The site on this DRBM domain-containing protein from Triticinae poses a mixed chemical problem. Along its helical surface, isoleucines and leucines lie among lysines, arginines and acidic residues, so a binder has to cover the nonpolar side chains while leaving the charged ones access to water or a polar partner.

Target sequence: MQNIEMSEESGATSKYNDDGQIDDSLKSIQKIRDEILRKESILQERSAQCDMDIQTLLSEGKMTPKAVSIISKYKETCSNMTEVTNSSCFGDGGQSITNKKKLREALLRQCKELDLICRGAHWILPRYTVLPSVSDGMYHASVRLRCLDFDMSLTGGLRPTPYEAKCSAAANMILELHKKAEEQEE

Starting minibinder, 66 residues: SNLSLGEQSDEFARHVRLVPEELRELPGTFQELFREFERLVRKFGGPSERLQEMHDEMERRHPRYQ

Backbone model:
């Protein structure tokens, strides 16, 4: 199972130059992806320049009141970026809001994780059905996996958004797939 | 850099004002990207290896800007 690591370099090195041309249908997604990467590169470059300029102004004692206000807003904006490091590993870790946010973020990754499993197994991506619950404004989803060996459908819990309902169903399916894999190991 | 003091202050103010604006644009661009991923997966009845790789790369980046 070697796709990219095959020893035939001519096939791998010719993605864009020989017969490895990107399918026309993929051009739209590549354009959007390249736009995001350009924006990220620009953002990173400007942020690094801002950090250097802040250090220069501070070391030279040349801070105007307007510059101080701008720096404060810049640092507030940057601190609102959600790059969670390891704060849950230190001491209090038990902040209720932080734990709920961490659990929600883990849930939101479950659809992606199920997609990865299906891609690794060469299955079609999961199919979801989402139904609103009229009485409480919540959503309920089921997910179906179909391959030659099995055809399974599972439902998730009630969630506040359609996407979270899909992720709840995906989480249940992942657990079932792990259970099946463990049974077959025996 | 080698800029005069006045030029350093003005250039800094310009850079700082632009950084939050570009940061605010990225979540919308990511939403457009993931919508396009779903459209292509449906159109082809499943993901190609290339589409999977791009989806995984961009999904890892997305939480930074939410």
């Amino acid at each position: 199972m070697q796709n990219i690591e095959m020893s035939e370099e001519s096939g791998a090195t010719s993605k864009y130059n020989d017969d490895g041309q990107i399918d026309d249908s993929l051009k739209s997604i590549q354009k959007i992806r390249d736009e995001i990467l350009r924006k990220e590169s620009i953002l990173q470059e400007r942020s690094a320049q801002c950090d250097m300029d802040i250090q220069t102004l501070l070391s030279e004692g040349k801070m105007t009141p307007k510059a101080v206000s701008i720096i404060s807003k810049y640092k507030e904006t940057c601190s609102n970026m959600t790059e969670v490091t390891n704060s849950s590993c230190f001491g209090d870790g038990g902040q209720s809001i932080t734990n709920k946010k961490k659990l929600r973020e883990a849930l939101l990754r479950q659809c992606k994780e199920l997609d990865l499993i299906c891609r690794g197994a060469h299955w079609i991506l999961p199919r979801y059905t989402v139904l609103p619950s009229v009485s409480d404004g919540m959503y309920h989803a089921s997910v179906r996996l179909r391959c030659l060996d099995f055809d399974m459908s599972l439902t998730g819990g009630l969630r506040p958004t359609p996407y979270e309902a899909k992720c709840s169903a995906a989480a249940n399916m992942i657990l079932e797939l792990h259970k099946k894999a463990e049974e077959q190991e025996e | 850099s080698n800029l005069s003091l006045g030029e350093q202050s003005d250039e800094f103010a310009r850079h700082v004002r632009l950084v939050p604006e570009e940061l605010r644009e990225l979540p919308g661009t990511f939403q457009e990207l993931f919508r396009e991923f779903e459209r292509l997966v449906r159109k082809f009845g499943g993901p190609s290896e290339r589409l999977q790789e791009m989806h995984d790369e961009m999904e890892r980046r997305h939480p930074r800007y939410q």

All structures and outcomes here were computed by a predictive model, and none was measured in an experiment.

The binder set two helices against the target. Each candidate carried one substitution in the template, meaning the best design so far, which at first was the starting sequence.

R50V shortened an arginine in the binder's second helix that lay against target L26. Predicted affinity fell, and the model could not place the candidate with confidence. A short, branched valine may lack the reach to cover that leucine.

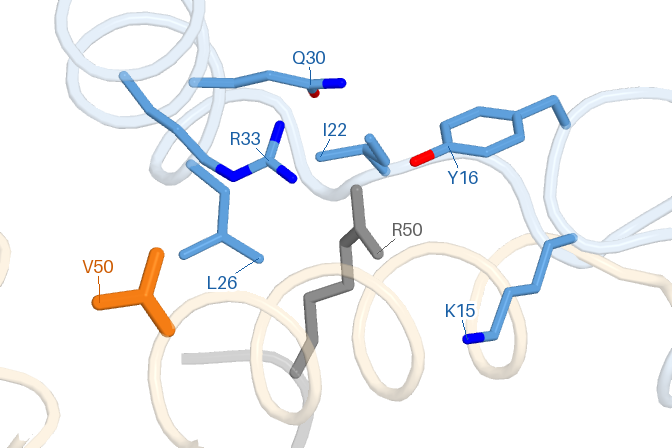
R50V is shown with target L26, Q30 and R33, with the old side chain in gray, the new one in orange and target residues in blue. Only one of the repeated predictions is pictured each time, with dashes for its possible hydrogen bonds; the text goes by what most predictions agree on, which may be fewer bonds.

In the first helix, E25Q neutralized a glutamate that formed a salt bridge with target K39. The result was a fall in predicted affinity, with no dependable binding geometry. The charge pair may have helped hold this template in place.

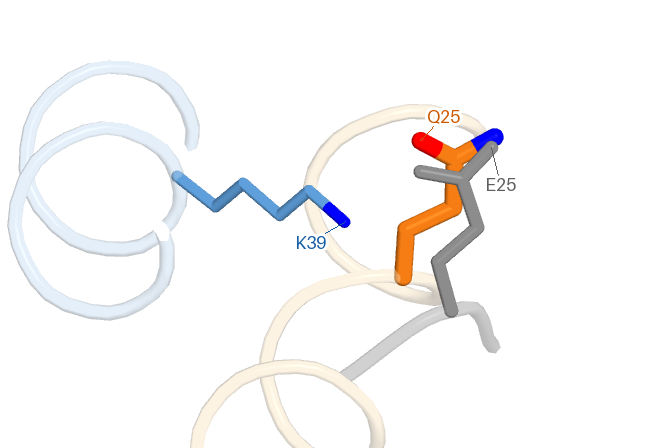
E25Q is shown with target K39.

H55W put a large aromatic group on the second helix, where histidine had no consistent contact with the target. Predicted affinity dropped. The complex was too uncertain for its contacts to explain why.

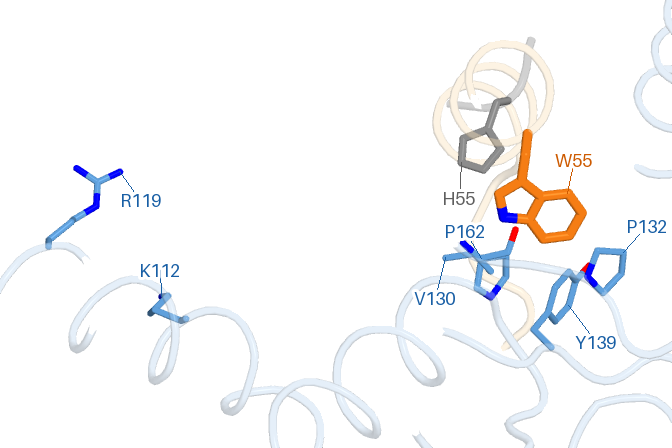
H55W appears with target V130, Y139 and P162.

F30L exchanged a first-helix phenylalanine resting on target I36 for leucine. This lowered predicted affinity and left the binder's placement unresolved. The smaller side chain probably filled the space beside I36 less well.

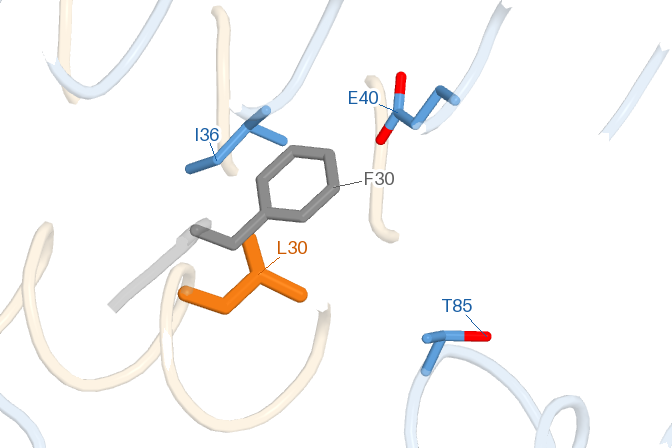
F30L is drawn with target I36, E40 and T85.

R50Y offered target L26 an aromatic ring in place of the binder's arginine. Predicted affinity fell, and no reliable arrangement emerged. Since both valine and tyrosine did worse, arginine's charge or flexible reach seemed to matter more than bulk.

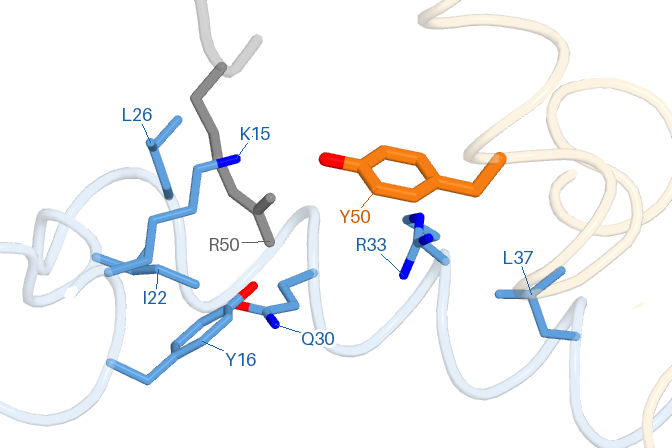
R50Y is shown with target L26, Q30 and R33.

H55R replaced the second-helix histidine, which lacked a regular target partner, with a long, positive side chain. The candidate lost predicted affinity and could not be positioned reliably. Tryptophan and arginine are both larger than histidine, so crowding was possible, though no contact demonstrated it.

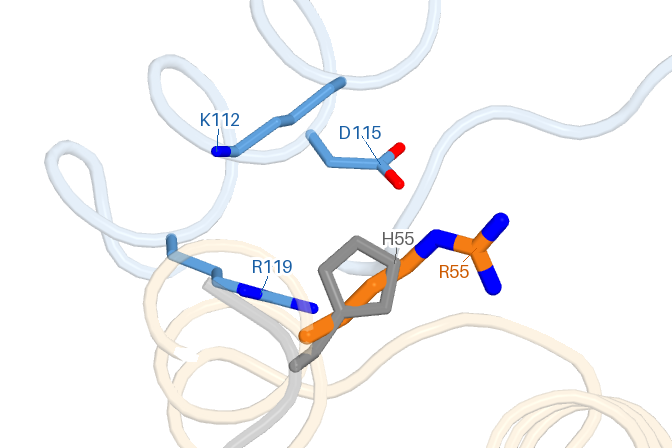
H55R appears with target K112, D115 and R119.

Late in the first helix, L40Q put a polar amide where leucine had touched target S25 and I29. A fall in predicted affinity followed, and the new contacts were uncertain. Glutamine likely made a poorer cover for the nonpolar I29.

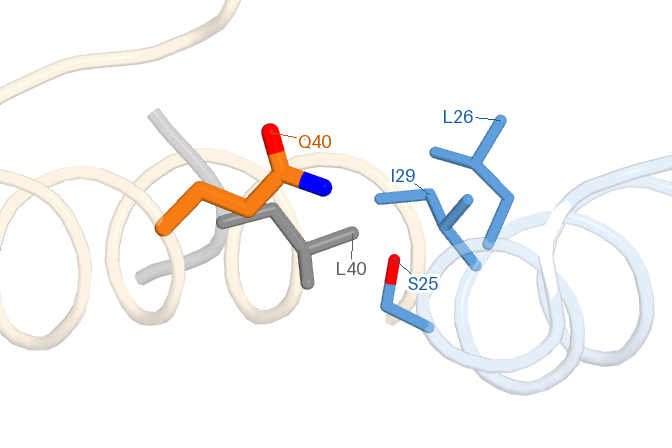
L40Q is drawn with target S25, L26 and I29.

L33Y enlarged a first-helix leucine seated among target I29, I32 and I36. Predicted affinity declined, with no trustworthy model of the complex. One possible cost was placing a hydroxyl among side chains that could not hydrogen-bond to it.

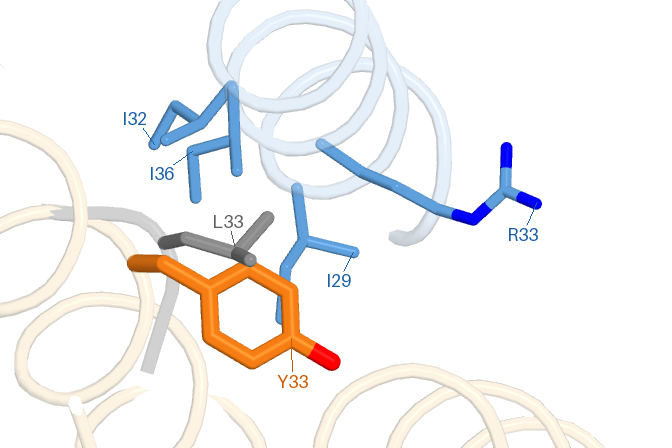
L33Y is shown with target I29, I32, R33 and I36.

E36I removed a first-helix glutamate that hydrogen-bonded to target S28 and lay along I29 and I32. Here predicted affinity fell, and the binding mode became unclear. Isoleucine cannot make that hydrogen bond, and its nonpolar surface apparently did not compensate.

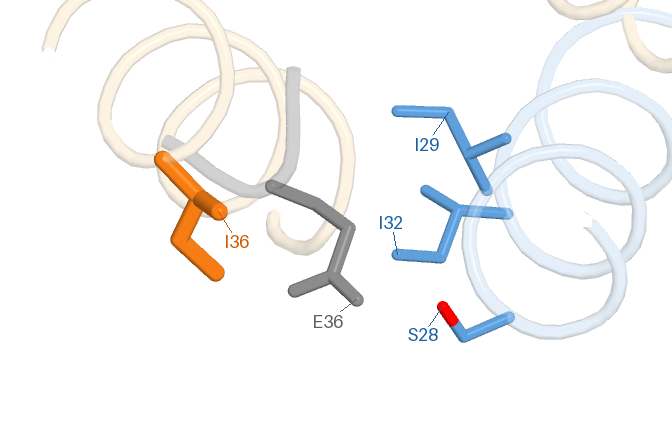
E36I appears with target S28, I29 and I32.

Near the end of the second helix, R64L replaced an arginine that leaned on target E83. Predicted affinity went down, leaving no secure structure to inspect. A positive side chain plausibly suited that acidic neighbor better, although no salt bridge had been modelled.

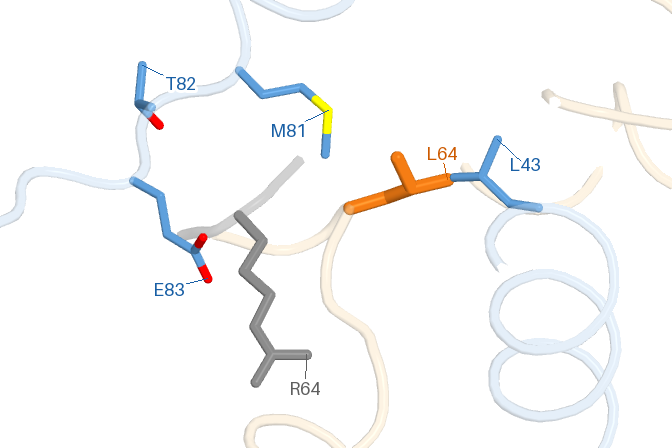
R64L is drawn with target M81, T82 and E83.

P27E, made on the still unchanged starting sequence, replaced a first-helix proline with no persistent target contact. Predicted affinity rose, and the candidate became the template. The glutamate had no persistent contact either, but the binder shifted. Its S9 met target K66, its A13 met I70, and its L26 moved from target K39 to E40. Binder E25 lost its salt bridge to K39, and binder R61 left L37. Because proline interrupts helical hydrogen bonding, the gain may have come from a more regular helix.

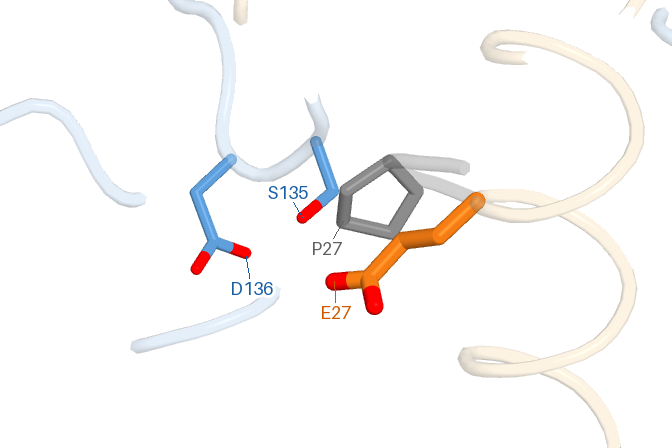
P27E is shown with target S135 and D136.

L33F introduced a plain aromatic ring where the binder's leucine touched target I29, I32 and I36. This raised predicted affinity and was carried forward. Phenylalanine kept those contacts and also reached target R33. As the binder resettled, its V19, M54 and R61 gained contact with target Y74, R33 and L37, respectively, and R61 no longer sat close to the like charge of R33. Binder E36 lost packing against S28, and binder H62 lost a hydrogen bond to E40. The ring probably filled the isoleucine patch more fully. Tyrosine's earlier result could reflect its hydroxyl, but that candidate also still carried P27, so the comparison was imperfect.

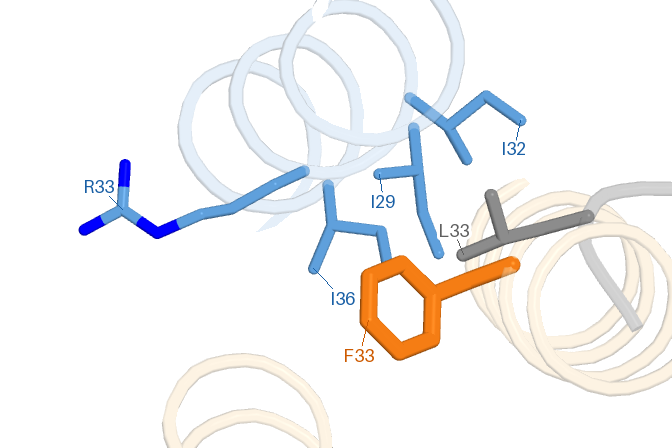
L33F appears with target I29, I32, R33 and I36.

Early in the first helix, F12H altered a phenylalanine that contacted target C50, D53, I54, L57, I70 and I71. Predicted affinity fell, so the template kept F12. Histidine held only C50 and I54. In the shifted complex, binder V16 lost target I70, and binder L18 and V19 lost R46, while binder Q8 and Y65 gained L57 and E40, respectively. The smaller, polar ring seemed unable to span this largely hydrophobic patch.

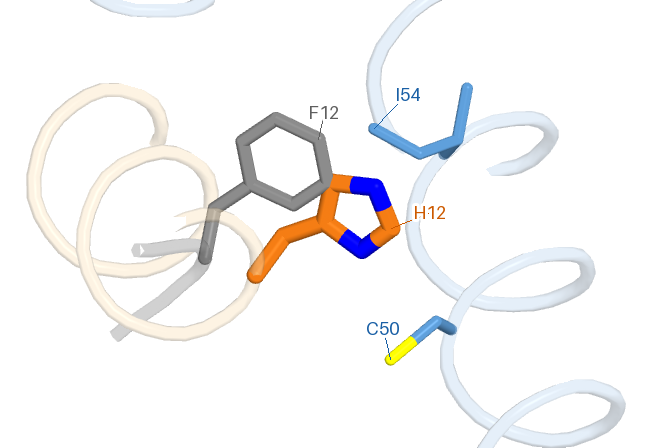
F12H is drawn with target C50 and I54.

F37Y added a hydroxyl to a first-helix ring that only grazed target I29. Predicted affinity was essentially unchanged, and the substitution was not kept. The binder moved, but tyrosine made the same glancing contact, suggesting room for a hydroxyl at this edge.

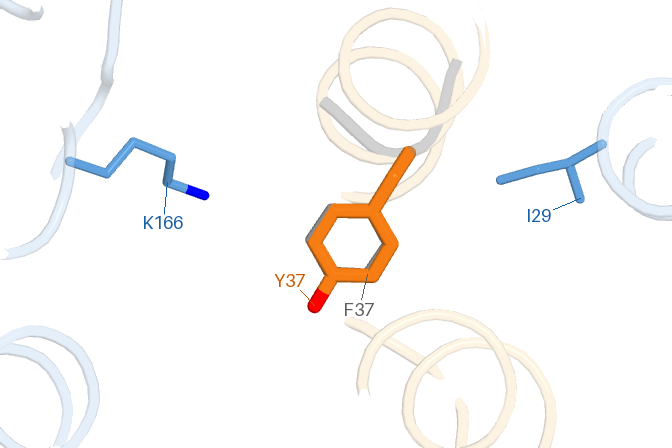
F37Y is shown with target I29 and K166.

E22T shortened a first-helix glutamate that touched target I42 and formed a salt bridge with R46. Predicted affinity rose, making this the new template. Threonine rested against target L43 and hydrogen-bonded to R46. With the accompanying shift, binder E25 met target K39, binder R61 met E40, and binder Y65 hydrogen-bonded to E40. A compact side chain with both methyl and hydroxyl groups may have allowed a fit worth more than the salt bridge.

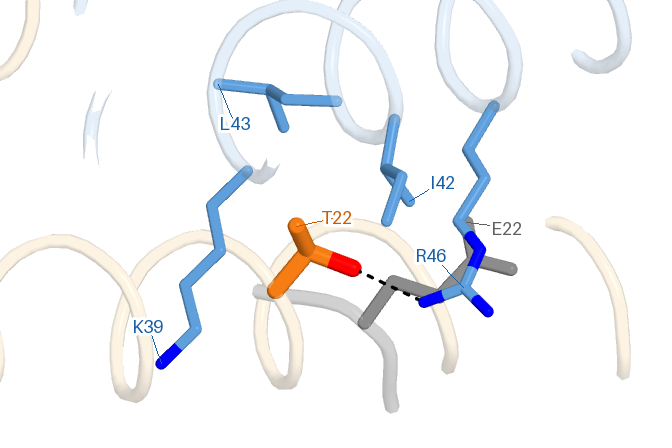
E22T appears with target K39, I42, L43 and R46.

The best design combined E22T, P27E and L33F, and its predicted affinity stood far above that of the start.

Final sequence: SNLSLGEQSDEFARHVRLVPETLRELEGTFQEFFREFERLVRKFGGPSERLQEMHDEMERRHPRYQ

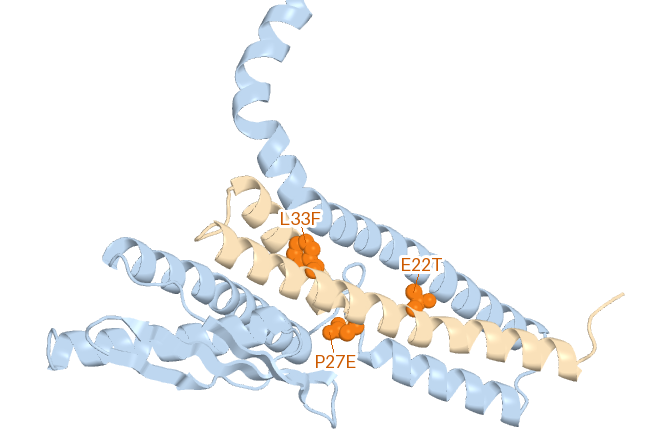
The final complex is shown with the target in pale blue, the binder in pale orange and the side chains that differ from the start as orange spheres.

Overall, the predictions favored hydrophobic cover along the target's helices: binder F12 against target I54, L57, I70 and I71, and binder F30, F33 and L40 along the strip formed by target I29, I32 and I36. Around that core they favored polar partners, with binder T22 bonding to target R46 and binder E36 to target S28. The final model also paired binder E57 with target R33, and binder R61 and Y65 with target E40, though no substitution tested those positions. Glutamate was preferred to proline at binder position 27, probably for the helix's sake. On the starting template, the predictions also favored keeping binder E25, R50, H55 and R64. They disfavored shrinking the aromatic anchors, adding polar groups against the isoleucine patches, and trading the charged residues at binder positions 36, 50 and 64 for hydrophobic ones.